Scientist: The target is a DUF6883 domain-containing protein from the Microgenomates group: MKLPFKEKACIPKEKLTDYILSESHPVGSSKAKFFRGLGFDETNVDQLAKSILKVARTNNVKSVRKFTYGTNYIVEGVIETPIGKAVKITTVWFMKTEKSRPSFVTAYPV

The starting binder is a nanobody, numbered sequentially along its chain: EVQLVESGGGVVQPGGSLRLSCAASGFDFIIYSMSWVRQAPGKGPEWVSSIFPYGGSTYYADSVKGRFTISRDNSKNTLYLQMNSLRPEDTALYYCARENPQSSKPFDKSSQGTLVTVSS

Structure prediction before any mutation:
Amino acid sequence: MKLPFKEKACIPKEKLTDYILSESHPVGSSKAKFFRGLGFDETNVDQLAKSILKVARTNNVKSVRKFTYGTNYIVEGVIETPIGKAVKITTVWFMKTEKSRPSFVTAYPV
Amino acid sequence: EVQLVESGGGVVQPGGSLRLSCAASGFDFIIYSMSWVRQAPGKGPEWVSSIFPYGGSTYYADSVKGRFTISRDNSKNTLYLQMNSLRPEDTALYYCARENPQSSKPFDKSSQGTLVTVSS
């Protein structure tokens, strides 16, 4: 199955600048090292966002995890990167209700 | 409600071992990076170790590398820290923390902490 409402999936920009690409975050710095090593930085955050959204929109859901407060959807996919490498990542999307648009939670290397 | 409850602290002699546990509830444990942090008397917090979602990559501060092992049991929503070859400088309050994926603050939930004392 595909991510429900995948075309409405959203990524708050601060999740990319302040978390995914943050070199000062203790755990995020390992993620930042991975994504920056692929050529992503503050000058092309929109490209990173588009790549992550493409994963959500074009790949099947790998796992669905339901809770009383909402549902997490796990979607794996390959992204193209500024350095020309194609790499596989895992992305996590949250829906508070079955009618909510998916909101980006996190991404990490497979 | 999000809860993190740690256990396993105590007094141990130098060279000894302890295993800390952190039981998680109220959130989707498996998709969060989890960390151990310690605070020695009179000092600020020091990051010790982290583990990525699902039990992926593990990371350690240089001061504990080779002696401590972080792990998680996702079926029990429990985080562990195996501490071997303990030294007096490992004496601290140890707490577990959940990654904050919503802001620049590194953690949004922490346990209260368990005291580890390494002395003769």
């Amino acid at each position: 199955m595909k991510l429900p409402f995948k075309e409405k999936a959203c990524i708050p920009k601060e999740k990319l600048t302040d978390y995914i690409l943050s070199e000062s975050h203790p755990v995020g710095s390992s993620k930042a090292k991975f994504f920056r090593g692929l050529g992503f930085d503050e000058t092309n955050v929109d490209q990173l966002a588009k790549s992550i959204l493409k994963v959500a929109r074009t790949n099947n859901v790998k796992s669905v995890r339901k809770f009383t407060y909402g549902t997490n959807y796990i979607v794996e996919g390959v992204i193209e990167t500024p350095i020309g490498k194609a790499v596989k990542i895992t992305t996590v999307w949250f829906m508070k209700t079955e009618k909510s648009r998916p909101s980006f939670v996190t991404a990490y290397p497979v | 409600e999000v809860q993190l409850v740690e256990s396993g602290g105590g007094v141990v002699q130098p060279g000894g071992s302890l295993r800390l546990s952190c039981a998680a509830s109220g959130f989707d444990f498996i998709i969060y990076s989890m960390s151990w942090v310690r605070q020695a008397p009179g000092k600020g917090p020091e990051w010790v170790s982290s583990i990525f979602p699902y039990g992926g990559s593990t990371y350690y501060a240089d001061s504990v590398k080779g002696r401590f092992t972080i792990s998680r049991d996702n079926s029990k929503n429990t985080l562990y820290l195996q501490m071997n070859s303990l030294r007096p400088e490992d004496t601290a309050l140890y707490y577990c923390a959940r990654e904050n994926p919503q802001s620049s603050k590194p953690f949004d939930k922490s346990s209260q902490g368990t005291l580890v004392t390494v002395s003769s």

All structures and outcomes here come from a prediction model, without experimental confirmation.

What does D28Y+P53I do to the binder?

Colleague: It is predicted to diminish binding. The binder's Asp28 lies against target Arg65 and Phe67, with a salt bridge to Arg65 and hydrogen bonds to Tyr69 and Asn72, while its Pro53 rests on target Tyr108. Tyrosine cannot supply that salt bridge, but the variant has no reliable placement, and either replacement could be responsible.

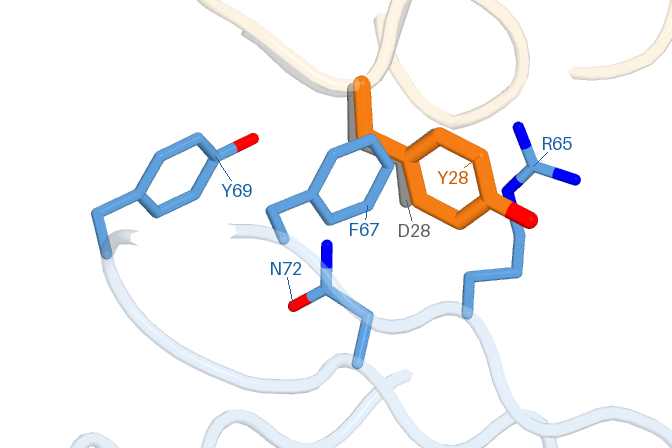
D28Y is overlaid on the earlier pose near target Arg65, Phe67, Tyr69 and Asn72, with the old side chain gray, the new one orange and target residues blue. In every panel, a dashed line is a polar contact in that particular model; the discussion ignores those that don't recur across predictions.

Scientist: What about I31N on the starting design?

Colleague: That variant is expected to be a weaker binder. Binder Ile31 sits against target Asn72 and Val92, and with asparagine there the model cannot settle on a binding position. A polar amide probably makes a poor partner for the hydrophobic valine.

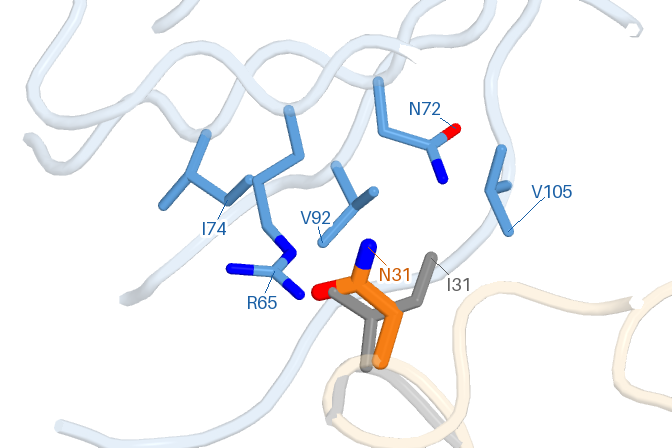
I31N is overlaid on the earlier pose beside target Asn72, Ile74 and Val92.

Scientist: How does D28M+P101Y fare?

Colleague: It is less likely to bind, by the model, and its placement is uncertain. Methionine removes the charge that binder Asp28 offers target Arg65. Binder Pro101, which touches target Tyr19 and makes a backbone hydrogen bond with Lys15, becomes much bulkier. Either change might hurt.

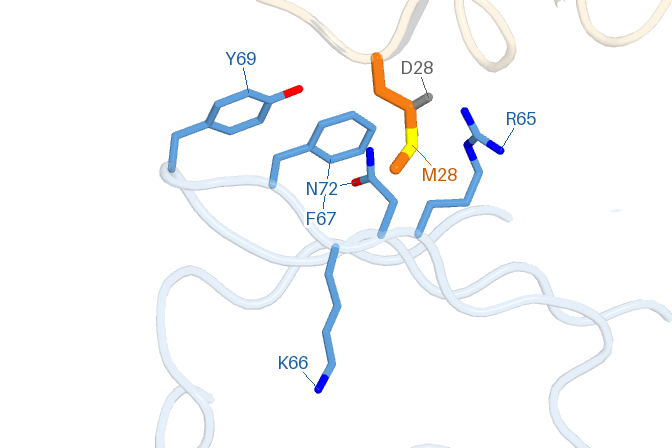
D28M is overlaid on the earlier pose near target Arg65, Phe67 and Asn72.

Scientist: And I30P+Y54F?

Colleague: Predicted binding is about the same, so the starting sequence remains the working design. Proline at binder position 30 still meets target Arg65, and phenylalanine at 54 still meets target Tyr108. This suggests the ring is enough for that contact, without tyrosine's hydroxyl.

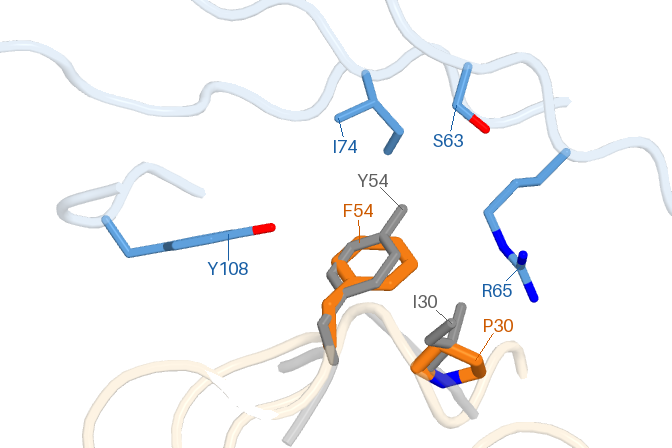
Y54F and I30P are shown with target Ser63, Arg65, Ile74 and Tyr108.

Scientist: What happens with S35W?

Colleague: This replacement is predicted to boost binding, and it enters the working design. Binder Ser35 only grazes target Val27, whereas tryptophan reaches target His25. Elsewhere, binder Ser33 gains a hydrogen bond to target Lys31, and binder Trp47 gains contact with target His25 and Val27. The large ring may fill space beside this target loop and help its neighbors settle.

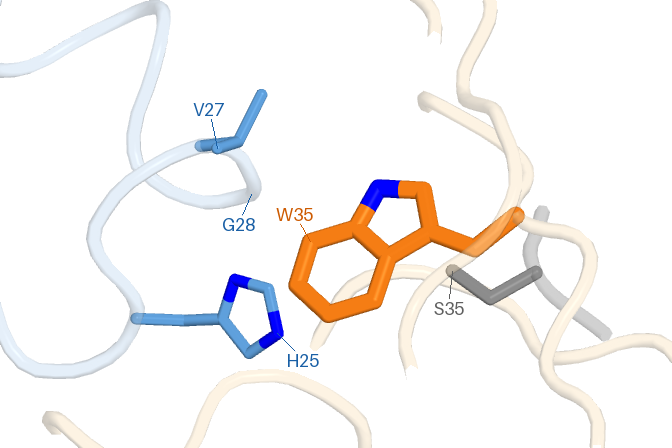
S35W is shown beside target His25, Val27 and Gly28.

Scientist: What does adding I30V+P101L do?

Colleague: The variant is predicted to bind far better, and both replacements are carried forward. The contacts don't explain the gain: binder position 30 still touches target Arg65, and 101 keeps its contact with target Tyr19 and backbone hydrogen bond with Lys15. Replacing proline may relax the binder's loop, but neither change is tested alone.

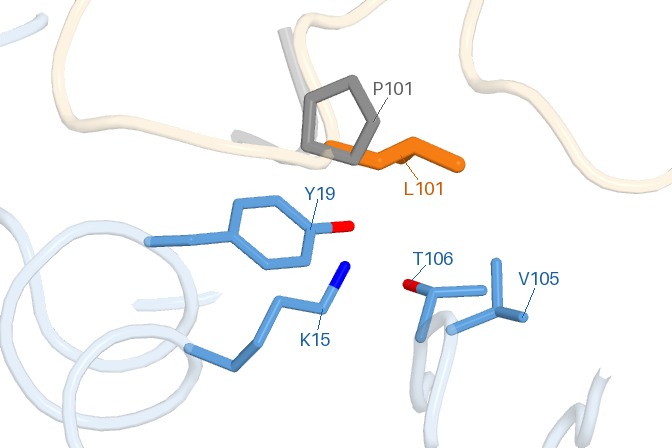
P101L is shown with target Lys15, Tyr19, Val105 and Thr106.

Scientist: How about I31K+W35T?

Colleague: It is far inferior by the score, with no dependable pose. In the working design, binder Ile31 touches target Val92 and binder Trp35 touches target His25. Lysine would bring a charge to a hydrophobic contact, and threonine lacks tryptophan's reach, so both could contribute.

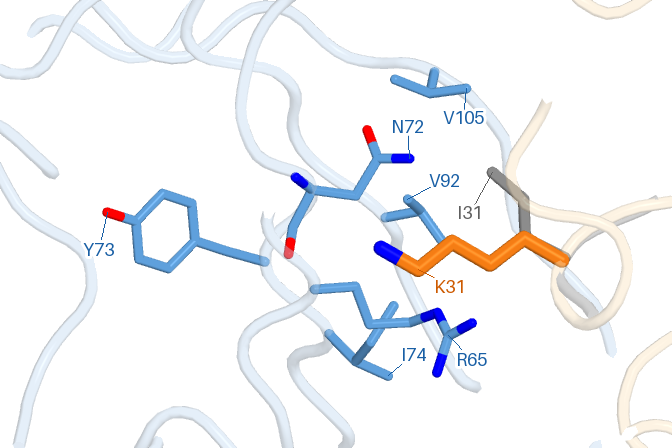
I31K is overlaid on the earlier pose near target Asn72, Ile74 and Val92.

Scientist: And I31L+L101P?

Colleague: A much weaker binder is expected, and the model cannot place it confidently. Leucine changes the branching of the side chain facing target Val92, while proline returns beside target Tyr19 and Lys15. Earlier designs hold a pose with Pro101, which hints that shape matters at binder position 31, although reversing P101L may also cost something.

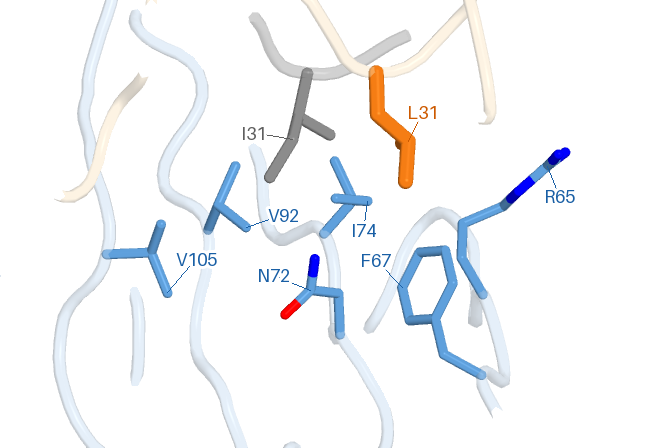
I31L is shown with target Asn72, Ile74, Val92 and Val105.

Scientist: What comes of W35S+L101H?

Colleague: This variant is superior by the score and becomes the working design. Back as serine, binder position 35 gives up target His25 and has no stable contact. Binder His101 keeps the backbone hydrogen bond with target Lys15 and the contact with Tyr19, and also reaches Val105 and Thr106. Its flat, polar ring plausibly fits this patch well enough to outweigh the lost tryptophan.

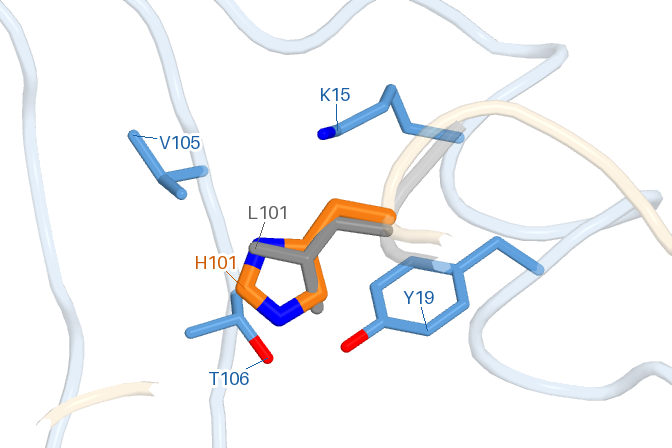
L101H is shown among target Lys15, Tyr19, Val105 and Thr106.

Scientist: Where does V30G+H101L lead?

Colleague: Binding is predicted to diminish. Glycine has no side chain to continue binder Val30's contact with target Arg65. Leucine at 101 retains target Lys15 and Tyr19 but loses Val105 and Thr106. Thinner packing at either site could account for the decline.

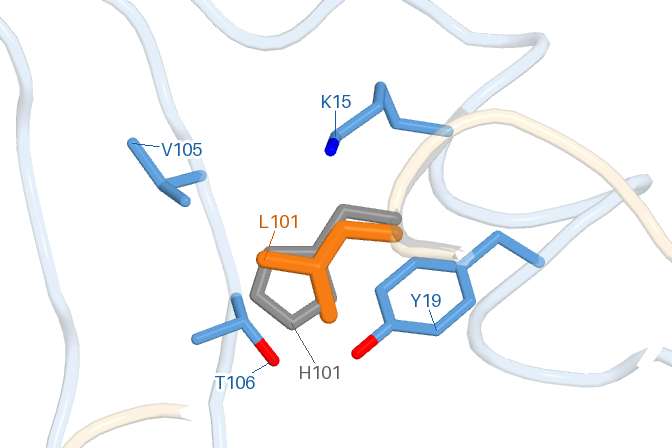
H101L is shown with target Lys15, Tyr19, Val105 and Thr106.

Scientist: What about V30D+Y59Q?

Colleague: That pair is predicted to bind worse. Binder Asp30 stays against target Arg65 and adds a salt bridge, and binder His101 gains a hydrogen bond to target Tyr19. However, binder Tyr59 covers target Gly28 and Ser29, while glutamine touches only Gly28. The new polar bonds may not repay the lost ring or the cost of stripping water from aspartate.

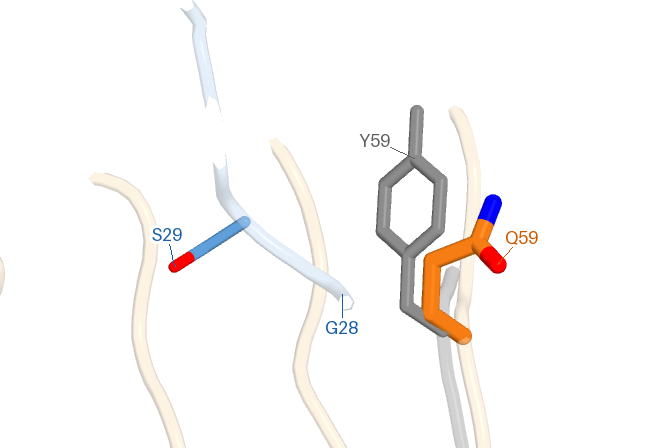
Y59Q is shown beside target Gly28 and Ser29.

Scientist: How does E99Q+H101V compare?

Colleague: By the model, it is much less likely to bind. Glutamine preserves binder Glu99's hydrogen bond and packing with target Tyr19, but the salt bridge to target Lys31 becomes a hydrogen bond. Valine at 101 falls short of target Val105 and Thr106. Binder Ser33 also loses its bond to Lys31, though binder Ser104 gains packing against target Asp18. Both the missing charge and the smaller side chain may matter.

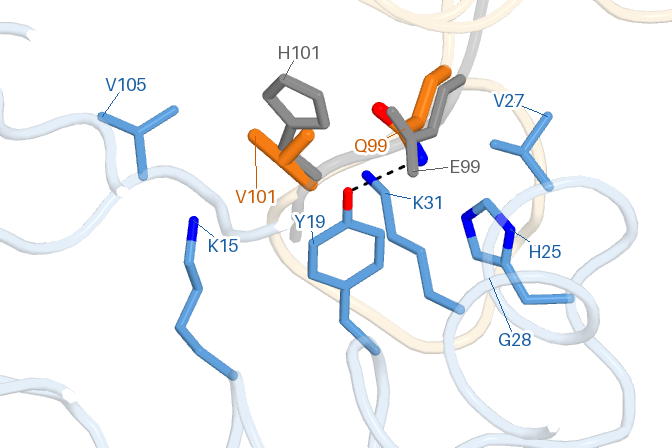
H101V and E99Q are shown with target Lys15, Tyr19, Lys31 and Val105.

Scientist: What is the outcome for F27N+S104I?

Colleague: It is predicted to bind far worse, and no trustworthy pose emerges. Binder Phe27 only brushes target Tyr69, but it may support its own loop. Binder Ser104 makes backbone hydrogen bonds with target Asp18 and Ser24, a close approach that bulky isoleucine might obstruct.

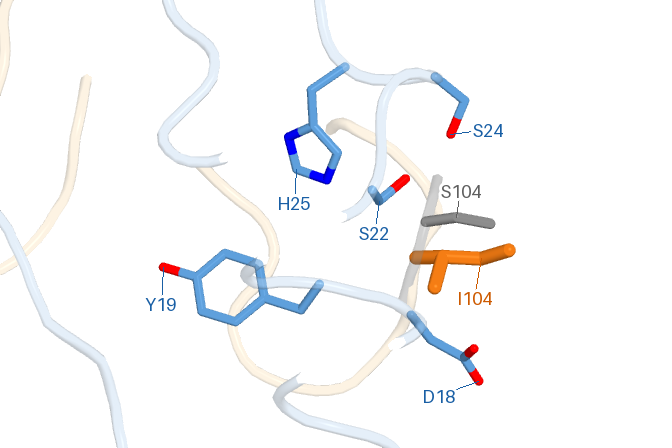
S104I is overlaid on the earlier pose near target Asp18, Ser22 and Ser24.

Scientist: And S103G+S104G?

Colleague: The variant is roughly level by the score and is not adopted. Binder position 103 makes only glancing contact before and after. At 104, the hydrogen bonds with target Asp18 and Ser24 give way to a light touch. Those bonds seem dispensable here, or the glycines compensate in a way the contacts don't show.

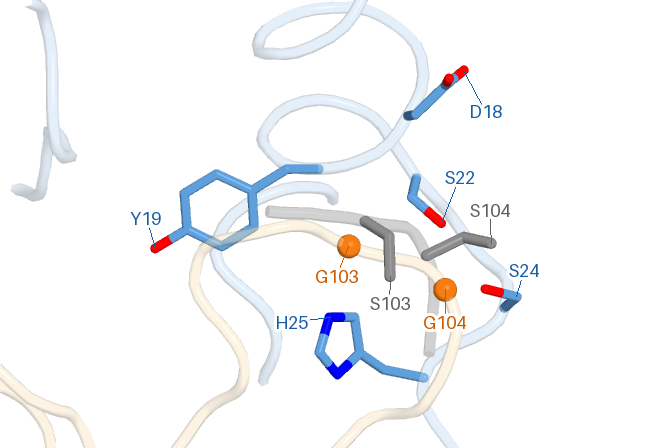
S104G and S103G are shown with target Asp18, Tyr19, Ser24 and His25.

Scientist: What does F52T+N100W do?

Colleague: It is predicted to diminish binding sharply, leaving the placement unresolved. Binder Phe52 lies against target Ser29 and Pro109, while binder Asn100 just skims target Tyr19 and His25. Threonine could leave a gap and tryptophan could crowd the interface, but their effects cannot be separated.

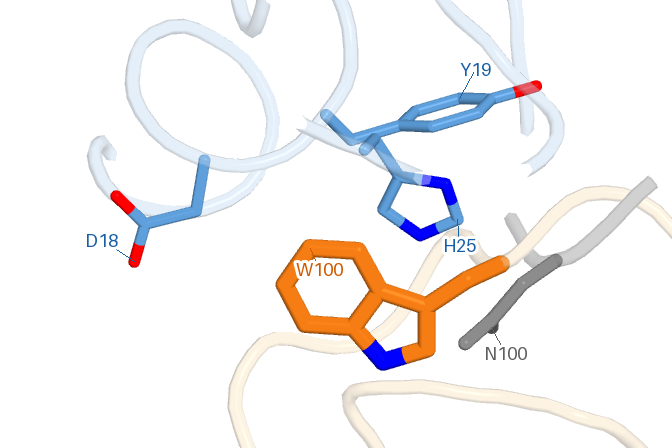
N100W is shown beside target Asp18, Tyr19 and His25.

Scientist: How about G26E+F107L?

Colleague: This one is inferior by the score. Binder position 26 has only faint contact with target Tyr69 either way, and leucine loses binder Phe107's slight contact with target Pro26. Such small differences explain little, so the cause may lie in the shape of the binder's own loops.

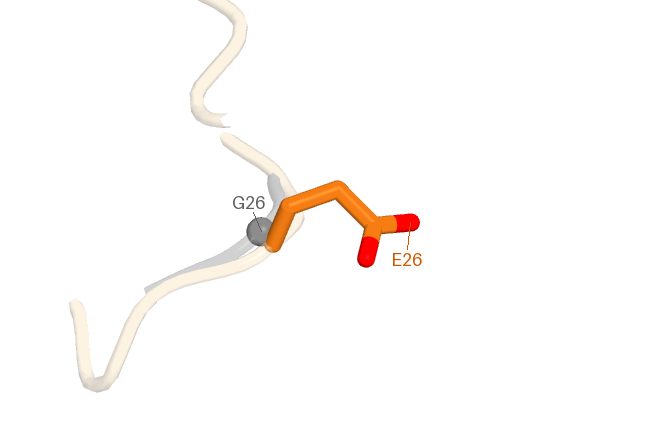
G26E is shown with no target residue close enough to draw.

Scientist: What happens with S50K+E99D?

Colleague: The variant is expected to be a far weaker binder. Aspartate at 99 keeps the salt bridge to target Lys31 but loses the hydrogen bond and packing with target Tyr19, probably because it is shorter. Binder Ser33 loses its bond to Lys31 too. Lysine at 50 trades a light touch on target Ser29 for others on Val27, Gly28 and Ser30, and its positive charge may be unwelcome near Lys31.

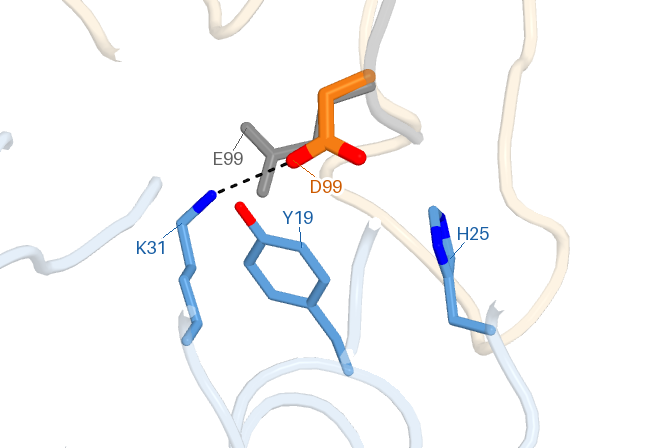
E99D is shown with target Tyr19, His25 and Lys31.

Scientist: And V30D+N100M?

Colleague: It is predicted to bind much worse. Binder Asp30 again adds a salt bridge to target Arg65, while methionine at 100 still skims target Tyr19 but no longer His25. Binder Ser104 loses its backbone bond with target Asp18, and binder Pro106 loses contact with target His25. That suggests a shifted binder loop, though Asp30 may share the blame.

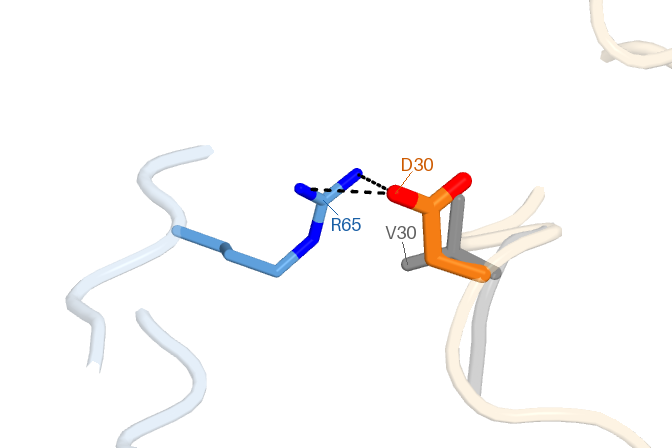
V30D is shown beside target Arg65.

Scientist: Which design comes out best overall?

Colleague: The working design reached with W35S+L101H, which is predicted to bind far better than the start and has a confidently modelled interface. Since position 35 returns to serine, its net replacements are I30V+P101H: EVQLVESGGGVVQPGGSLRLSCAASGFDFVIYSMSWVRQAPGKGPEWVSSIFPYGGSTYYADSVKGRFTISRDNSKNTLYLQMNSLRPEDTALYYCARENHQSSKPFDKSSQGTLVTVSS

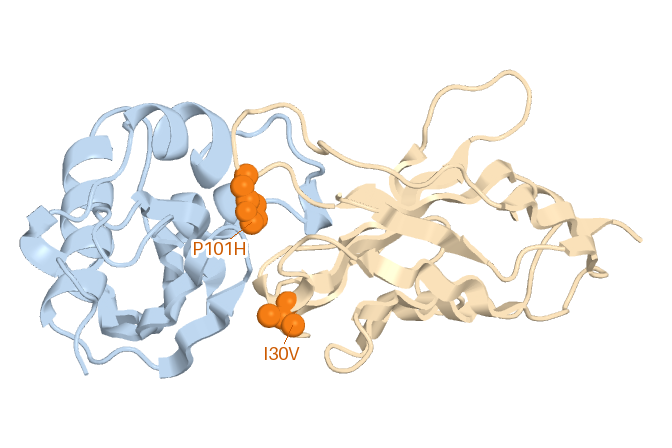
The whole final complex is shown with the target pale blue, the binder pale orange and side chains that differ from the start as orange spheres.

Scientist: So what does this target want from a binder?

Colleague: Along the target's strands, the predictions favor aspartate at binder position 28 for target Arg65 and Asn72, a compact nonpolar residue such as valine at 30, and isoleucine at 31 against target Val92. Around target Tyr19, they favor glutamate at 99, with the charge for target Lys31 and the length to reach both, and histidine at 101, extending to target Val105 and Thr106. The rings of binder Trp47, Phe52, Pro53, Tyr59 and Pro106 supply the surrounding packing.

The predictions argue against polar residues at 31, losing the negative charge at 28 or 99, shortening 99, and adding bulk at 100 or 104. Neither variant with an extra salt bridge from Asp30 comes out ahead. Most of these preferences are inferred from paired replacements, so the clearest single warning is to avoid trading the hydrophobic Ile31 for a polar side chain.